# Designing a nanobody against a RelE/ParE family toxin

A single lysine stands out among the glutamates, leucines and tyrosines of this largely helical site. It belongs to the target, a type II toxin-antitoxin system RelE/ParE family toxin from Gammaproteobacteria. All structures and binding outcomes here are computer predictions, not measurements.

Target sequence: MRIFKTSHFSKWANKEGLSDETLLLAVSEIESGLVDADLGGNVYKKRVATNNRGKSGGSRTLLAYKAGNKAFFVYGFAKNARSNVTQIELKALKALAKELLIYSNKELVNAITYGEIVEVLQND

Starting nanobody: QVQLVESGGGLVQAGGSLRLSCAASGRSFSTYSTGWFRQAPGKEREFVAAIDSAGGSTYYADSVKGRFTISRDNAKNTVYLQMNSLKPEDTAVYYCAAGLLIIGPTVDEDDYNYWGQGTQVTVSS

Numbering runs sequentially along each chain, without an antibody scheme. Each mutant is built on and compared with the incumbent, the best design so far. Substitutions are always in the nanobody, and target residues are identified as such.

## Mutant 1

Arg27Tyr with Asp111Glu is predicted to weaken binding. In CDR1, Arg27 rests against target Tyr103, whereas the tyrosine finds no lasting partner. In CDR3, Glu111 keeps the hydrogen bond to target His8 but loses the salt bridge to target Lys11. Either loss could matter, and the starting design remains the incumbent.

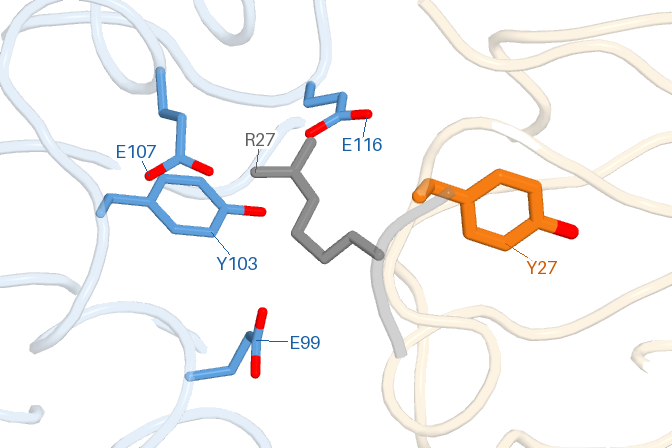
Arg27Tyr with target Glu99, Tyr103, Glu107 and Glu116, showing the old side chain in gray, the new in orange and the target in blue. Dashes in these pictures mark polar contacts in a single prediction; the text counts only contacts that most of the models share.

## Mutant 2

Ser53Pro leaves predicted binding about the same. This CDR2 serine only grazes target Ala92, and proline makes no stable contact, suggesting that the side chain contributes little. The substitution is not kept.

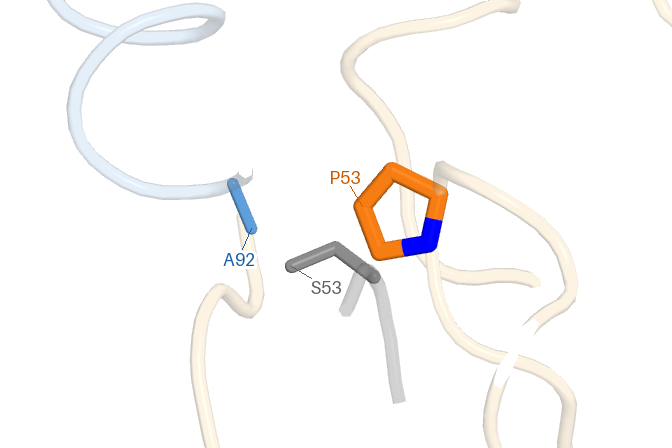
Ser53Pro beside target Ala92.

## Mutant 3

With Arg27Glu and Asp108Ala, the nanobody is predicted to bind worse. Glu27 gives up the contact with target Tyr103 and puts a negative charge near target Glu107. In CDR3, Ala108 cannot replace the aspartate's salt bridge to target Lys11. Repulsion and the lost charge pair are both plausible causes.

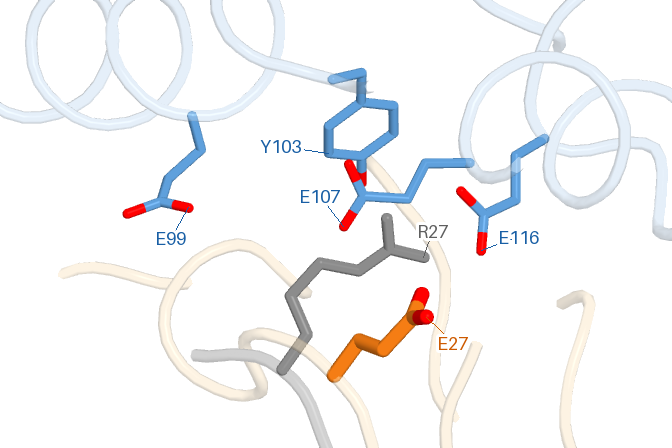
Arg27Glu with target Glu99, Tyr103, Glu107 and Glu116.

## Mutant 4

Ser28Ala and Gly55Tyr together are predicted to strengthen binding. Ala28 in CDR1 settles against target Glu99, which the serine only brushed. In CDR2, where glycine had no consistent contact, Tyr55 lies against target Ile88 and Glu89 and hydrogen-bonds to target Thr86 and Glu89. A ring bearing a hydroxyl suits this mixed greasy and polar patch, although the gain cannot be assigned to either substitution alone. Both enter the new incumbent.

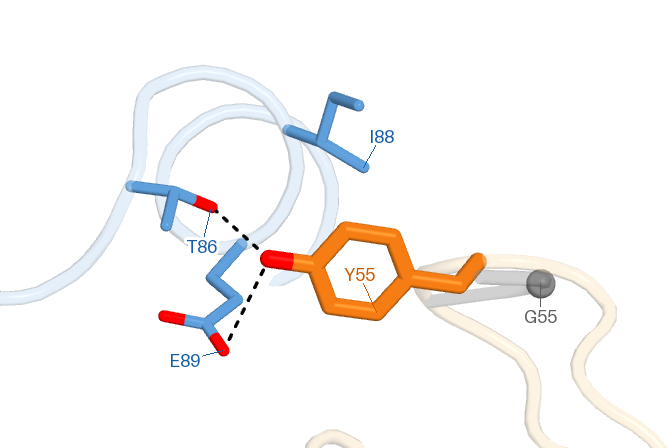
Gly55Tyr with target Thr86, Ile88 and Glu89.

## Mutant 5

Combining Arg27Tyr with Asp108Tyr is predicted to weaken binding greatly. In the current incumbent, Arg27 forms salt bridges with target Glu99 and Glu107, and Asp108 pairs with target Lys11. Neither tyrosine holds a contact, and Tyr55 also loses its hydrogen bonds. Removing charge pairs from separate loops may loosen the whole interface.

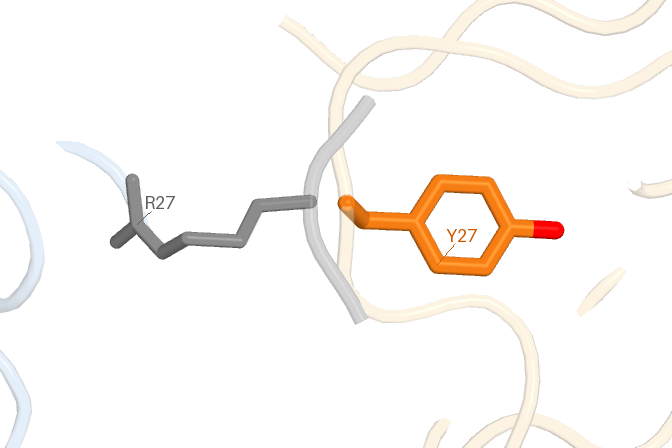
Arg27Tyr, with the old binder laid onto the new pose and no target residue near enough to draw.

## Mutant 6

The CDR3 pair Leu101Ser and Ile103Met is predicted to bind worse. Ser101 still touches target His8, and Met103 still lies against target Tyr75 and Glu89. The partners are unchanged, so the contacts do not explain the decline.

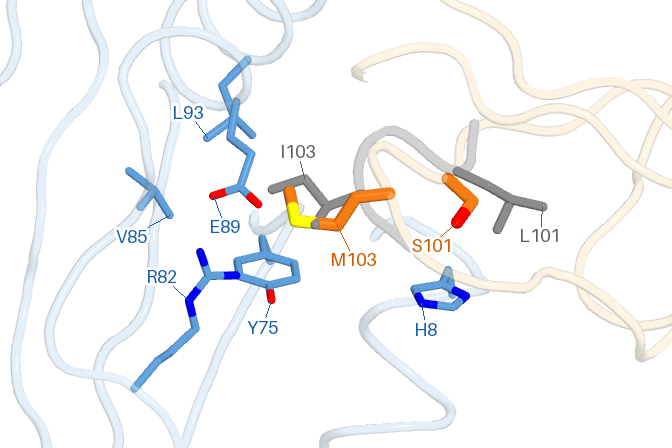
Leu101Ser and Ile103Met with target His8, Tyr75, Arg82, Val85, Glu89 and Leu93.

## Mutant 7

Thr31Leu is predicted to strengthen binding. The CDR1 threonine sits against target Ala95 and Leu96, and leucine keeps those contacts while reaching target Glu99. A longer, nonpolar side chain probably covers this hydrophobic stretch of helix more fully. Framework Gln1 also gains a backbone hydrogen bond to target Tyr103. Leu31 is carried into the new incumbent.

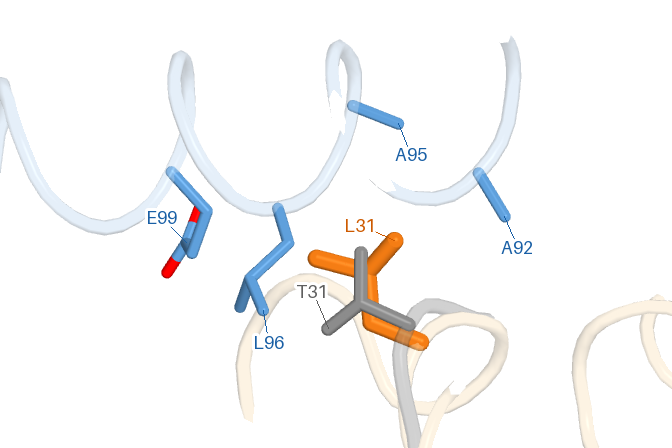
Thr31Leu with target Ala92, Ala95, Leu96 and Glu99.

## Mutant 8

Leu31Trp yields a nanobody that is predicted to bind worse. Tryptophan touches target Leu96 and Glu99 but loses target Ala95, and Gln1 no longer bonds to target Tyr103. The broad, rigid ring seems to fit the helix less well than leucine, so Leu31 stays.

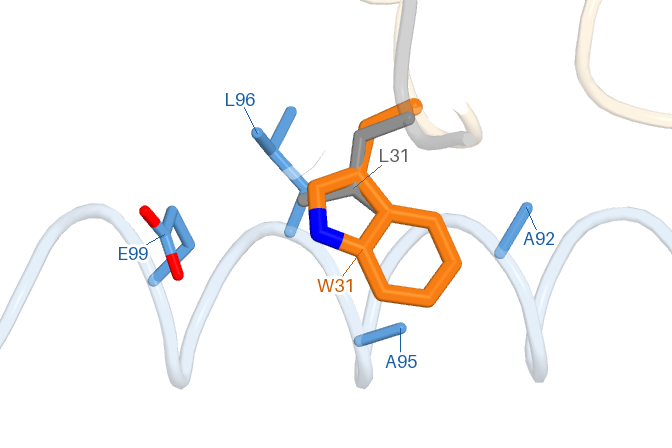
Leu31Trp with target Ala92, Ala95, Leu96 and Glu99.

## Mutant 9

With Leu31Asp and Asp111Asn, the design is predicted to bind far worse. Asp31 abandons leucine's packing against target Ala95, Leu96 and Glu99, and brings its charge close to that glutamate. Asn111 turns the salt bridge with target Lys11 into a hydrogen bond. Position 31 undergoes the harsher chemical change, but this mutant alone cannot separate the effects.

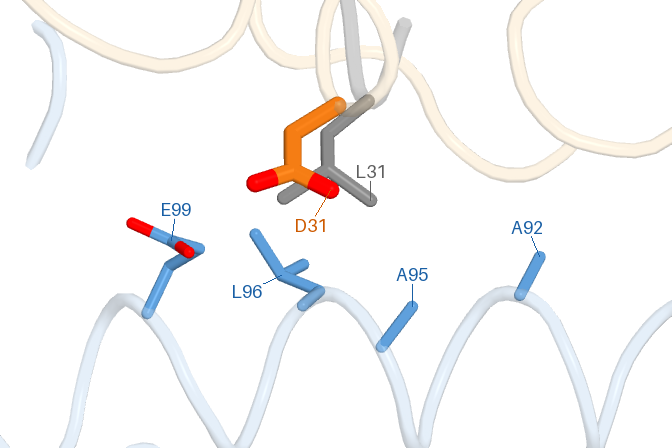
Leu31Asp with target Ala92, Ala95, Leu96 and Glu99.

## Mutant 10

Ile103Phe makes little difference to predicted binding. Phenylalanine meets the same target residues as isoleucine: Tyr75, Glu89 and Leu93. The patch apparently accommodates a ring without rewarding it, and the incumbent keeps Ile103.

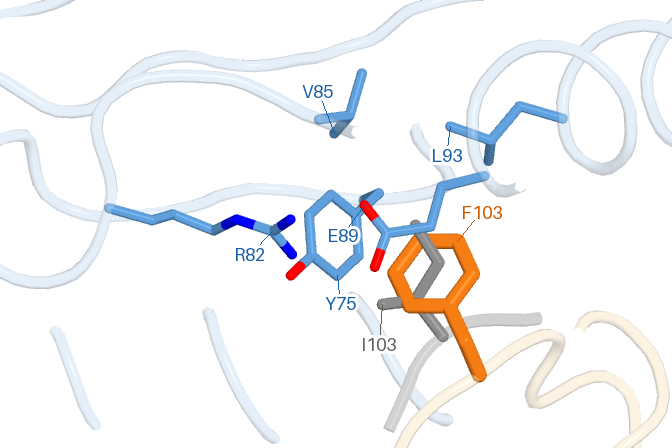
Ile103Phe with target Tyr75, Arg82, Val85, Glu89 and Leu93.

## Mutant 11

Carrying Ala54Pro and Asp111Leu, the nanobody is predicted to bind about as well as the incumbent. Pro54 in CDR2, like alanine, only skims target Ile88 and Ala92. Leu111 exchanges the salt bridge to target Lys11 for packing against that lysine and target His8, which may offset the loss. Neither substitution is kept.

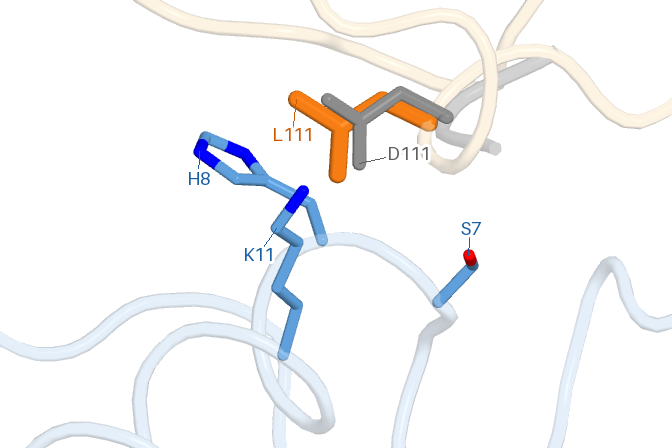
Asp111Leu with target Ser7, His8 and Lys11.

## Mutant 12

Tyr55Phe plus Ile103Gly is predicted to weaken binding. Lacking a hydroxyl, Phe55 loses the hydrogen bonds to target Thr86 and Glu89. It now lies against target Tyr75, Glu89 and Leu93, the patch that Ile103 had covered, while Gly103 only brushes target Tyr75. The ring appears to fill the vacancy without making up for the combined losses.

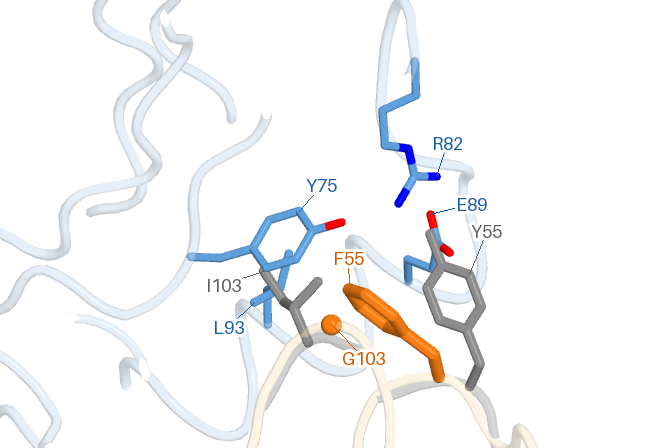
Tyr55Phe and Ile103Gly with target Tyr75, Arg82, Glu89 and Leu93, the old binder laid onto the new pose.

## Mutant 13

Asp111Asn on its own leaves predicted binding essentially unchanged, and is not adopted. A hydrogen bond to target Lys11 replaces the salt bridge, so the charge here seems dispensable, perhaps because Asp108 can pair with the same lysine. This points to Leu31Asp as the main cause of the large decline in mutant 9.

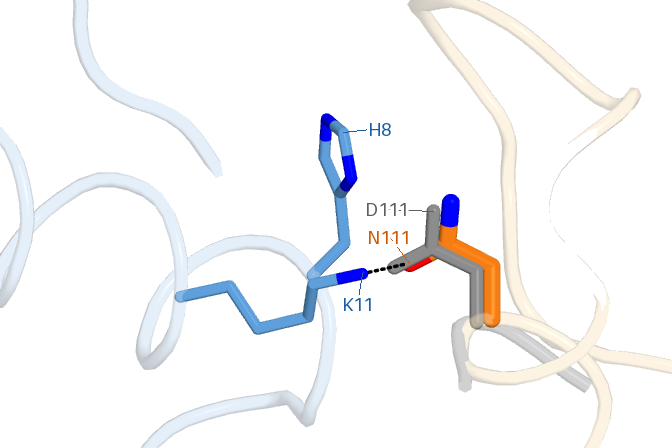
Asp111Asn with target His8 and Lys11.

## Mutant 14

For Ile102Thr with Ile103Phe, predicted binding stays roughly level. The incumbent's Ile102, in CDR3, contacts target Ala92, Leu93 and Leu96, and the smaller threonine retains only Leu96. Phe103 again preserves isoleucine's partners. The reduced packing at position 102 has no evident cost, which the contacts do not explain, and the incumbent stands.

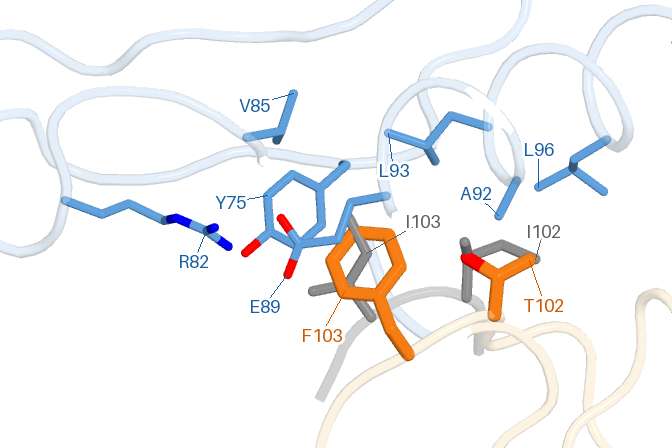
Ile102Thr and Ile103Phe with target Tyr75, Arg82, Val85, Glu89, Ala92, Leu93 and Leu96.

## Mutant 15

The nanobody with Ala54Val and Thr106Val is predicted to bind better. Where alanine only skims target Ile88 and Ala92, the branched valine sits firmly against both and adds target Glu89. Position 106 in CDR3 has no persistent target contact before or after. Closer packing at position 54 is the likelier explanation, though it is not tested alone. Both substitutions are kept.

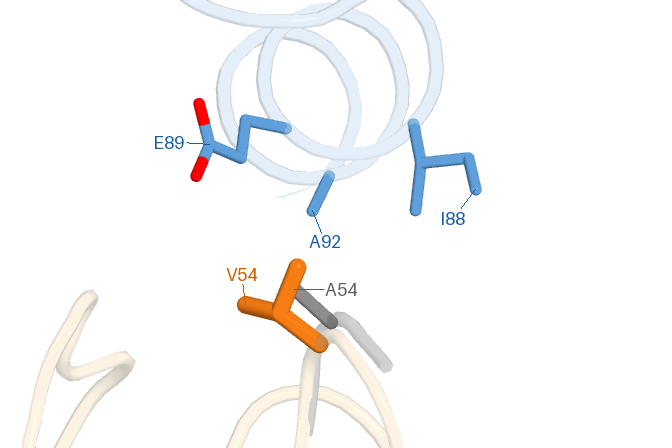
Ala54Val with target Ile88, Glu89 and Ala92.

## The resulting design

Mutant 15 is the best design overall, carrying Ser28Ala, Thr31Leu, Ala54Val, Gly55Tyr and Thr106Val. It is predicted to bind far better than the starting nanobody, and its interface is modelled with confidence.

Final sequence: QVQLVESGGGLVQAGGSLRLSCAASGRAFSLYSTGWFRQAPGKEREFVAAIDSVYGSTYYADSVKGRFTISRDNAKNTVYLQMNSLKPEDTAVYYCAAGLLIIGPVVDEDDYNYWGQGTQVTVSS

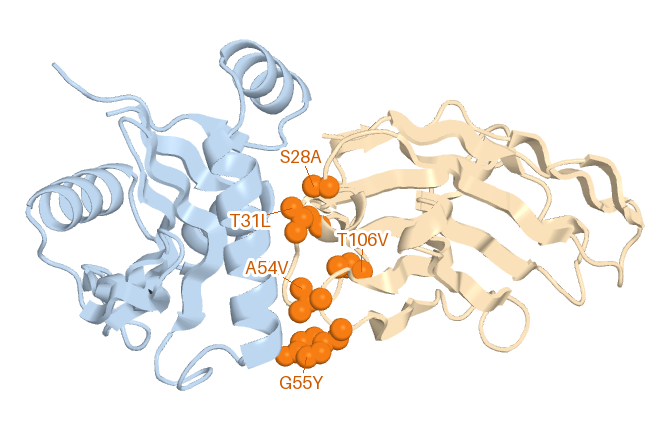
The whole final complex, with the target in pale blue, the nanobody in pale orange and side chains that differ from the start as orange spheres.

## What this target wants from a binder

The predictions favor nonpolar coverage of the target helix running through Ile88, Ala92, Leu93, Ala95 and Leu96. The clearest case is nanobody position 31, where leucine does better than threonine, tryptophan or aspartate. Valine at 54 and tyrosine at 55 come from favorable pairs: valine packs closely, and tyrosine adds hydrogen bonds to target Thr86 and Glu89. At nanobody position 103, isoleucine and phenylalanine serve about equally against target Tyr75 and Leu93.

Around this core, the predictions favor complementary charges. Nanobody Arg27 pairs with target Glu99 and Glu107, while nanobody Asp108, Asp110 and Asp111 surround target Lys11. Every mutant replacing Arg27 or Asp108 is predicted to bind worse, although neither is changed alone, whereas position 111 tolerates asparagine. Nanobody Tyr32 and Tyr114 hydrogen-bond to target Glu116, but their importance is untested.

The predictions argue against acidic side chains at nanobody positions 27 and 31, which face target glutamates, against tryptophan at 31, and against removing the hydroxyl of Tyr55 together with the side chain of Ile103.